Designing a minibinder against RNA polymerase subunit Rpo11

The methionine that begins the target's chain was the site's most distinctive residue, offering both a flexible, greasy side chain and a backbone open to hydrogen bonding. The target was subunit Rpo11 of the DNA-directed RNA polymerase from Nitrososphaerota, or possibly one domain of it. The structures were computed, and every effect on binding was a judgment drawn from a predicted interface, with nothing measured.

Target sequence: MEVQLGDLTKKEANLTILGGDIGVMYIIQDEILKSSSTQFAGVIARHPLTDELYMRVVSNNPLKDIIKATNTVIEGAAELKKLLVSKIKVK

Starting minibinder, 82 residues: SRARRIRRLAREFLRSGRRISWRNFRRFLRENGVRLSPSEARAYRQAVRVVARVAGEDSEALADLLFYFGQARDFSDQLLAQ

Co-folded model of the target and the binder:
């Protein structure tokens, strides 16, 4: 996928995401929203037949918050792997 | 869409009964007209390694894990390259 920074300030980040999955981006959005410093986090598809997604985040440090949330989601996927291995062993 | 196509092909790969390896997954995508970018290849190579350690009966769950990890990893790498 390709990620392009749009308008960026101290408190707001706007991203265009080409070739990303909106379901995965909603998971990242939900993770961003867990922080009390987040004023806004949203992801939209401009057109239902394209891979062009927009993410907007308003917080005290929006790029840091997006990176941190994404890393937490990656780590959560790794923890799901451990649970699946445990289920296989119990069977 | 490219993301939907990769997700669909990940499901087909896991259902195929082929050995779960990076080489087999990458070849499967190419046979179906998908060529990963260098950043996508790095992300999905890591995803395949995760999935290969838990290969089992639930191919749909393993395909979703493959796709989910690959997407999130690629997004992180692309954002950091900015």
């Amino acid at each position: 996928m390709e990620v392009q920074l749009g308008d960026l300030t101290k408190k707001e980040a706007n991203l265009t995401i080409l070739g990303g999955d909106i379901g995965v981006m909603y998971i990242i959005q939900d993770e961003i929203l867990k922080s009390s410093s987040t004023q806004f986090a949203g992801v939209i598809a401009r057109h239902p037949l394209t891979d062009e997604l927009y993410m907007r985040v308003v917080s005290n440090n929006p790029l840091k918050d997006i990176i941190k949330a994404t890393n937490t989601v990656i780590e959560g996927a790794a923890e799901l792997k451990k649970l699946l291995v445990s289920k296989i062993k119990v069977k | 869409s490219r993301a939907r196509r990769i997700r669909r092909l990940a499901r087909e790969f896991l259902r195929s009964g082929r050995r779960i390896s990076w080489r087999n997954f990458r070849r499967f995508l190419r046979e179906n007209g998908v060529r990963l970018s260098p950043s996508e290849a790095r992300a999905y190579r890591q995803a395949v390694r995760v999935v290969a350690r838990v290969a089992g009966e639930d191919s749909e769950a393993l395909a979703d894990l493959l796709f989910y990890f690959g997407q999130a990893r690629d997004f992180s790498d692309q954002l950091l390259a900015q």

The binder made most of its contacts through its fourth helix, which lay against the target's helices and strands. Each variant was built on the baseline, the best design up to that point, and compared with it.

The first variant put aspartate in place of the binder's Gln71, a fourth-helix residue that lay against target Met1, Asp21 and Val24 and hydrogen-bonded to the Asp21 backbone. The mutation was predicted to be strongly deleterious. No reliable binding arrangement emerged; aspartate may have been too short to reach the same surface.

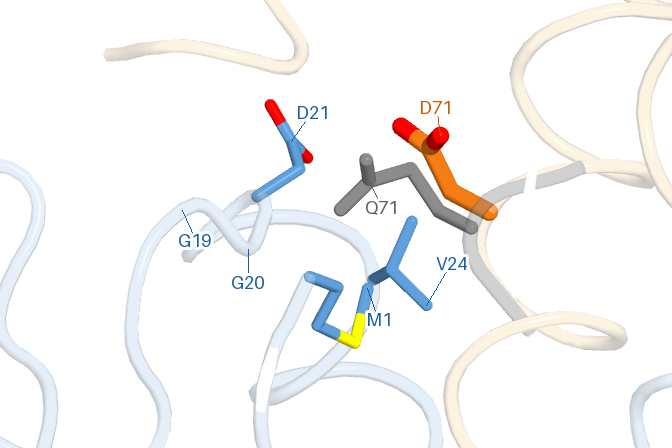
Aspartate in place of Gln71 near target Met1, Asp21 and Val24, with the old side chain gray, the new one orange and target residues blue. The close-ups each come from a single predicted structure, whose polar contacts are dashed; some don't hold up in repeat predictions, and the text doesn't count them.

Next came serine in place of Ala3, in the first helix, and leucine in place of Phe67, in the fourth. Both original residues touched target Asp21, and Ala3 also met Gly20. This variant was a poorer predicted binder. Its placement was uncertain, and either the added polarity or the lost ring could have disturbed the fit against that target loop.

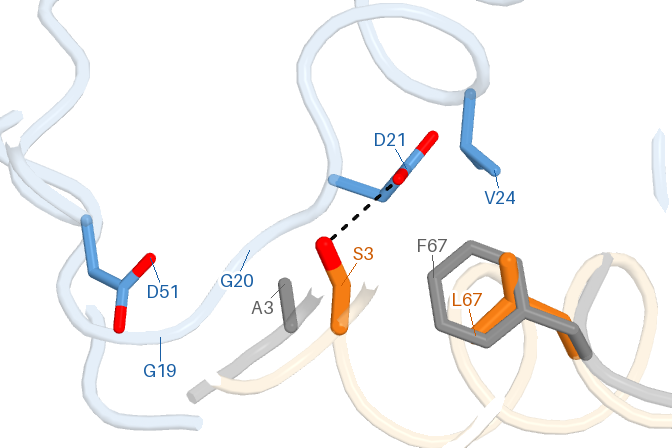
Serine in place of Ala3 and leucine in place of Phe67, by target Gly20, Asp21 and Val24.

Another variant combined phenylalanine in place of Arg7, which had no consistent target contact, with leucine in place of Phe75. The Phe75 ring sat in a hydrophobic pocket whose lining included target Met1, Val3, Leu15, Ile17, Met25, Ile28 and Ile66. The pair was expected to reduce affinity greatly. The complex could not be modelled with confidence, plausibly because leucine underfilled the pocket, although the mutation at 7 may have contributed.

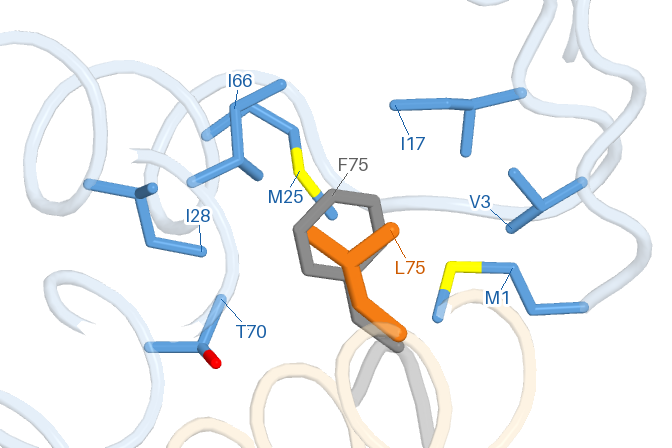
Leucine in place of Phe75 among target Val3, Ile17, Met25, Ile28 and Ile66.

Valine in place of the pocket-filling Phe75 was then paired with lysine in place of Phe67, the neighbor of target Asp21. These mutations were predicted to impair binding severely, and no dependable complex resulted. Valine is smaller still than leucine and is less comfortable in a helix. Both results suggested a need for bulk at 75, though neither isolated it.

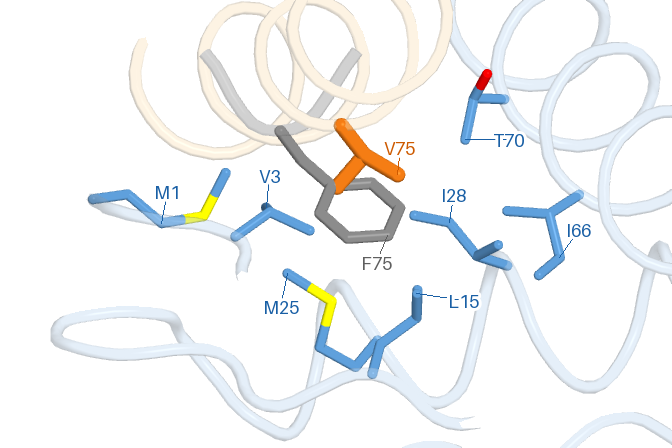
Valine in place of Phe75, surrounded by target Val3, Leu15, Met25, Ile28 and Ile66.

Lysine in place of Gln71 revisited the position beside target Met1, Asp21 and Val24. The variant was a far poorer predicted binder, with no settled orientation on the target. A positive charge might seem to suit Asp21, but glutamine's hydrogen bond had been to the backbone, and lysine was perhaps too long for the space.

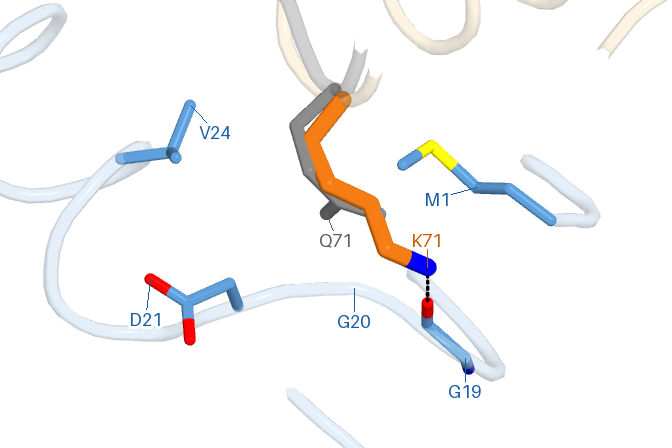
Lysine in place of Gln71 beside target Met1, Asp21 and Val24.

The next variant had glutamine in place of Glu40, a third-helix residue hydrogen-bonded to the backbone of target Met1, and isoleucine in place of Leu79, which rested on target Leu15, Ile66 and Ile67. Together they were predicted to be highly deleterious. The binder's position became unreliable. Isoleucine branches closer to the backbone than leucine and may have fitted badly, or the lost charge at 40 may have mattered.

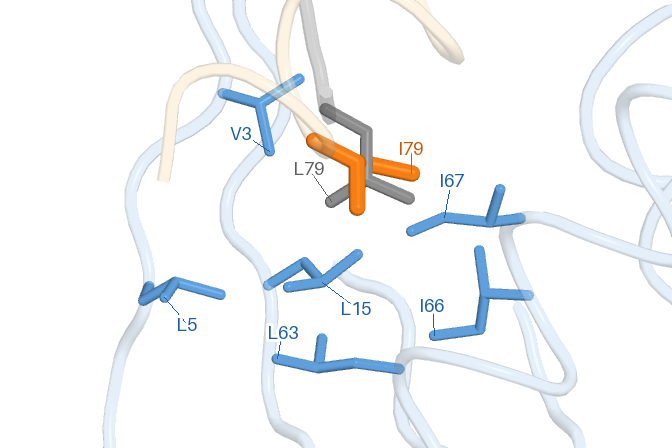
Isoleucine in place of Leu79 near target Leu15, Ile66 and Ile67.

Alanine in place of Leu79 changed the same hydrophobic contact, alongside lysine in place of Arg4, which had no lasting target partner. A large reduction in affinity was expected, and no trustworthy complex was obtained. The mutation at 4 was conservative, so the likelier cause was the gap left by trimming leucine to a methyl group.

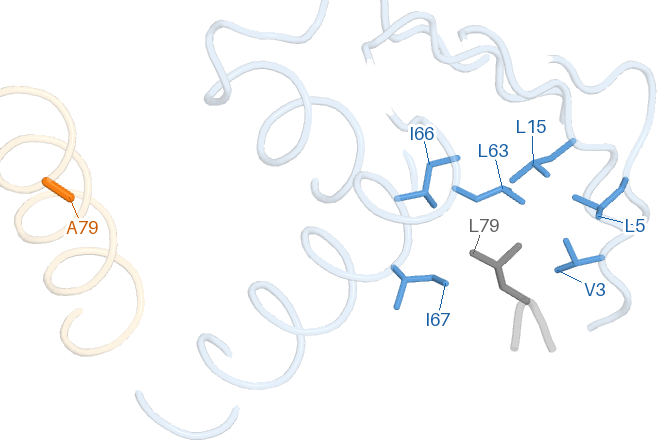
Alanine in place of Leu79, overlaid on the baseline's pose, with target Leu15, Ile66 and Ile67.

Aspartate in place of Leu62 altered a residue early in the fourth helix that had no regular contact with the target. This mutation was predicted to improve binding greatly, and the variant became the baseline. Asp62 formed a salt bridge with target Lys81, while the binder's Val50 and Arg53 lost contact with that lysine. The likely benefit was twofold: Lys81 gained an opposite charge and no longer sat near the like charge of Arg53.

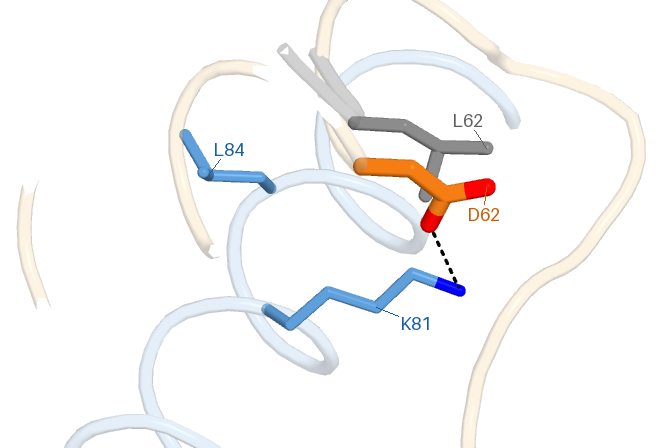
Aspartate in place of Leu62, with target Lys81 and Leu84.

With Asp62 retained, tyrosine in place of Phe69 and isoleucine in place of Ala72 changed residues that both touched target Ile74. The result was a better predicted binder, and both mutations were carried forward. Tyr69 reached target Leu80 as well as Ile74, and Ile72 added contacts with target Val24 and Thr70. The binder's Val50 and Val54 also met target Ala77, although Phe75 lost touch with target Met55. Fuller coverage of the target's helices probably helped, but the credit could not be divided.

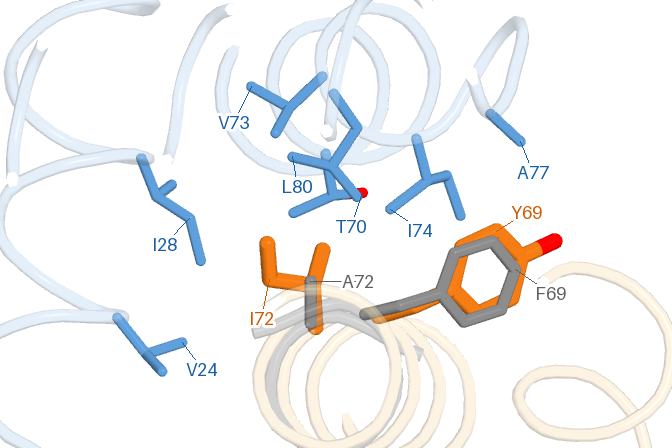
Tyrosine in place of Phe69 and isoleucine in place of Ala72, against target Val24, Thr70, Ile74 and Leu80.

The following variant carried glutamine in place of Leu65, which now leaned on target Leu80 and Lys81. It was predicted to impair binding sharply, and its position on the target was unresolved. A polar amide was probably a poor partner for leucine and the hydrocarbon stem of lysine.

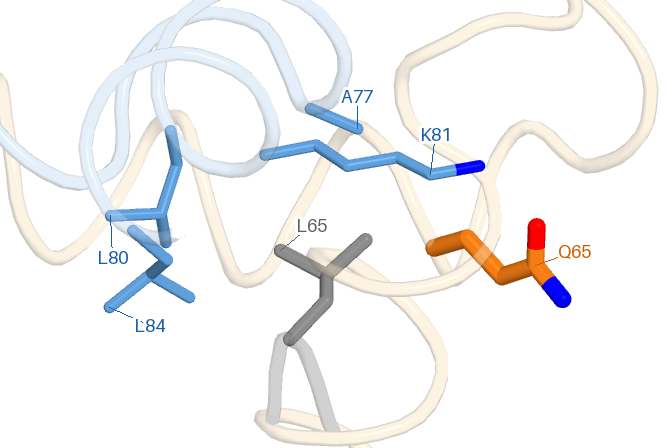
Glutamine in place of Leu65, overlaid on the baseline's pose, near target Leu80 and Lys81.

Histidine in place of Arg73 changed a fourth-helix residue that only grazed target Asn71 and Ile74. The mutation was predicted to be strongly deleterious. His73 lay against Ile74, and the binder's Tyr69 gained a hydrogen bond to that residue's backbone, but Glu40 lost its bond to target Met1 and Ile72 left target Thr70. These mixed changes did not explain so large an effect.

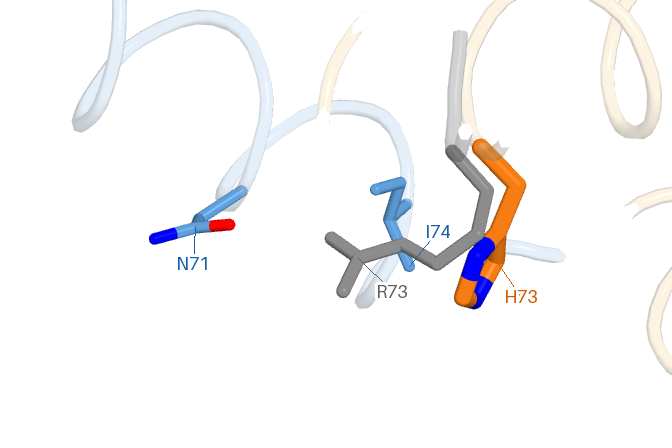
Histidine in place of Arg73 beside target Asn71 and Ile74.

Methionine in place of Tyr68 came together with alanine in place of Tyr69. Tyr68 had covered target Val24, Ile27 and Leu84, while Tyr69 covered target Ile74 and Leu80. Affinity was expected to fall steeply, and no convincing complex formed in the prediction. Removing adjacent rings presumably stripped away too much hydrophobic packing, though their separate contributions remained unknown.

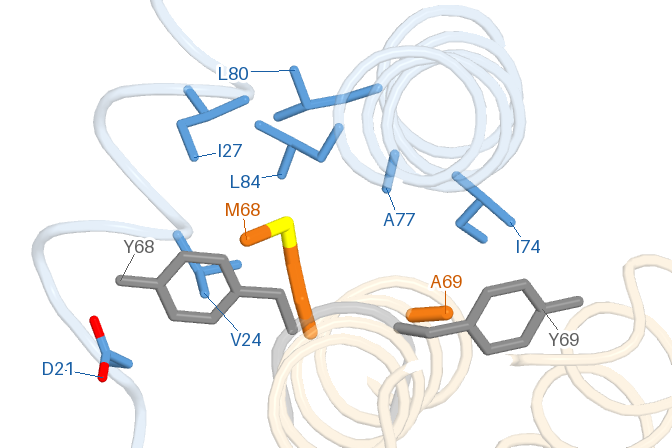
Methionine in place of Tyr68 and alanine in place of Tyr69, facing target Val24, Ile27, Ile74, Leu80 and Leu84.

A further variant placed proline in place of Leu65, next to target Leu80 and Lys81, and glutamate in place of Leu79, among target Leu15, Leu63, Ile66 and Ile67. It was a much poorer predicted binder and could not be placed reliably. Either mutation could have been responsible, since proline disrupts helices and burying a carboxylate among hydrocarbons is costly.

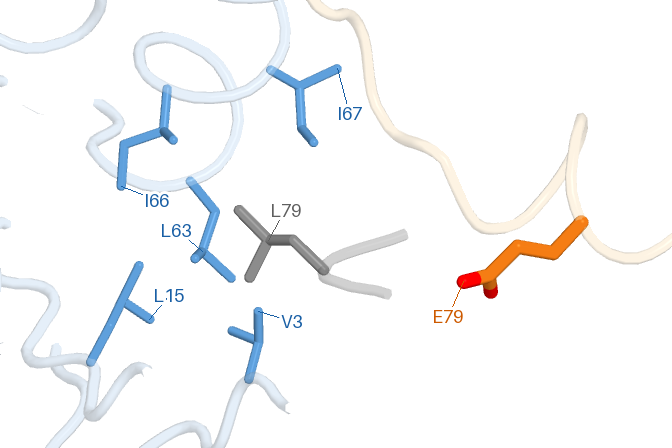
Glutamate in place of Leu79, overlaid on the baseline's pose, among target Leu15, Leu63, Ile66 and Ile67.

Glutamate in place of Ile72 was tried with leucine in place of Asp74. Ile72 had nestled against target Val24, Thr70 and Ile74, while the binder's Asp74 touched target Met1 and hydrogen-bonded to its backbone. The combination was predicted to be severely deleterious, leaving the arrangement in doubt. It probably mismatched both spots, putting charge on a greasy surface and removing a hydrogen-bonding side chain.

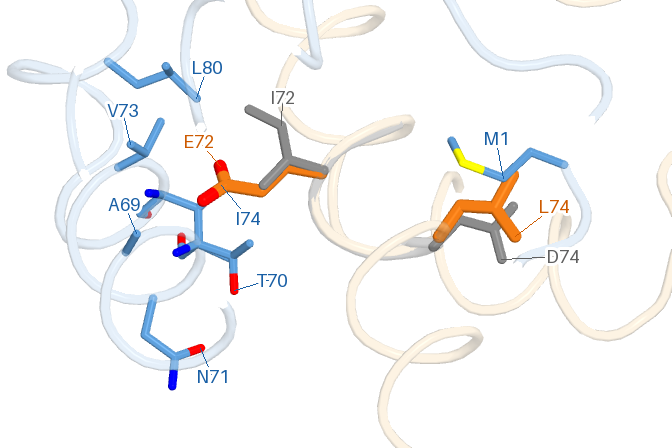
Glutamate in place of Ile72 and leucine in place of Asp74, overlaid on the baseline's pose, near target Met1, Thr70 and Ile74.

Alanine in place of Arg2, which only brushed target Asp51, accompanied glutamate in place of Gln71, which touched target Met1 and Val24 and bonded to the Asp21 backbone. The pair was expected to enhance affinity, and it joined the baseline. Glu71 kept the packing but not the hydrogen bond, and Ala2 remained marginal. The binder's Ser1 gained packing against target Asp51, as did Phe67 against target Val24. Neither mutation could be credited alone, but glutamate matches glutamine in length, suggesting that reach mattered at 71 and negative charge was acceptable.

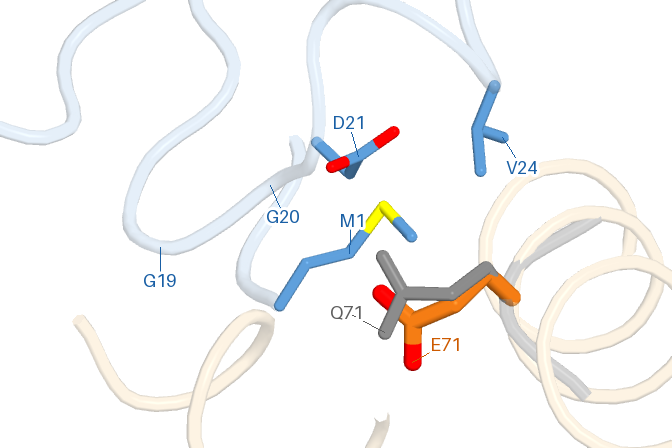
Glutamate in place of Gln71 near target Met1, Asp21 and Val24.

Aspartate in place of Glu71, still beside target Met1 and Val24, was then combined with phenylalanine in place of the binder's Leu80, which touched target Ile67. This was predicted to impair binding greatly. Both new residues kept those partners, but the binder's Asp74 lost its hydrogen bond to Met1, Phe67 left Val24, and Ala3 left target Asp21. The shorter side chain at 71 may have shifted the fit, consistent with the earlier aspartate, though Phe80 could have shared the blame.

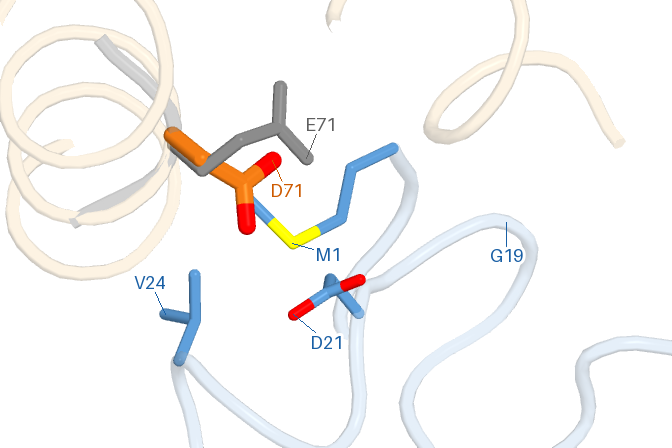
Aspartate in place of Glu71 near target Met1, Asp21 and Val24.

Methionine in place of Asp62, the salt-bridge partner of target Lys81, was paired with methionine in place of Arg73, which now rested on target Ile74. The variant was a far poorer predicted binder. Met73 still touched Ile74, but Met62 found no stable partner, and the binder's Arg53 was again close to Lys81. Reversing that favorable charge arrangement was a likely cause, although the histidine variant suggested that losing Arg73 was costly too.

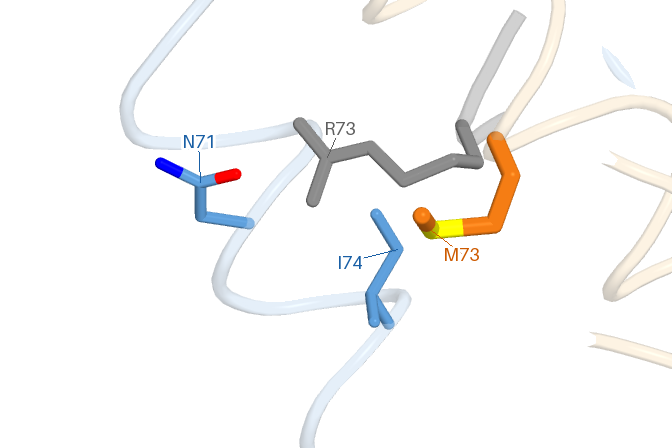
Methionine in place of Arg73 beside target Asn71 and Ile74.

The best design overall therefore carried Ala2, Asp62, Tyr69, Glu71 and Ile72. It was a far better predicted binder than the start, with a confidently modelled interface.

Final sequence: SAARRIRRLAREFLRSGRRISWRNFRRFLRENGVRLSPSEARAYRQAVRVVARVAGEDSEADADLLFYYGEIRDFSDQLLAQ

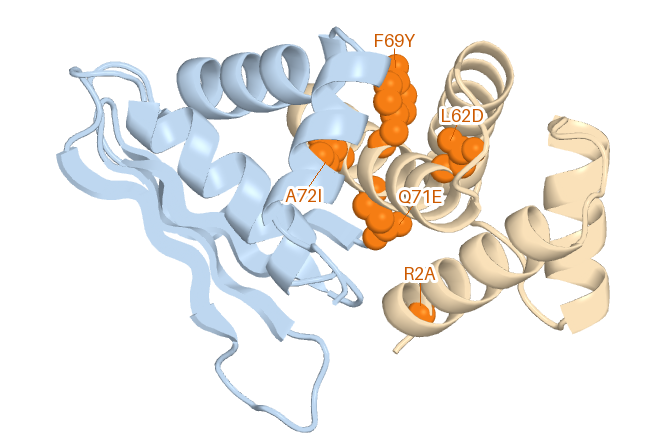
The whole final complex, with the target pale blue, the binder pale orange and side chains that differ from the start as orange spheres.

The predictions favored a binder helix with a continuous hydrophobic face: phenylalanine at 75 in the pocket, leucine at 79 against target Leu15, Ile66 and Ile67, and leucine at 65, tyrosines at 68 and 69 and isoleucine at 72 along the target's helices. At the edges, they favored aspartate at 62 opposite target Lys81, a side chain of glutamate or glutamine length at 71, arginine at 73, and Glu40 and Asp74 bonding to the backbone of target Met1. Several of these preferences rested only on paired mutations. The changes to avoid were shrinking the large hydrophobic residues, putting polar groups or proline among them, shortening or lengthening residue 71, and leaving target Lys81 beside a positive charge with no acidic partner.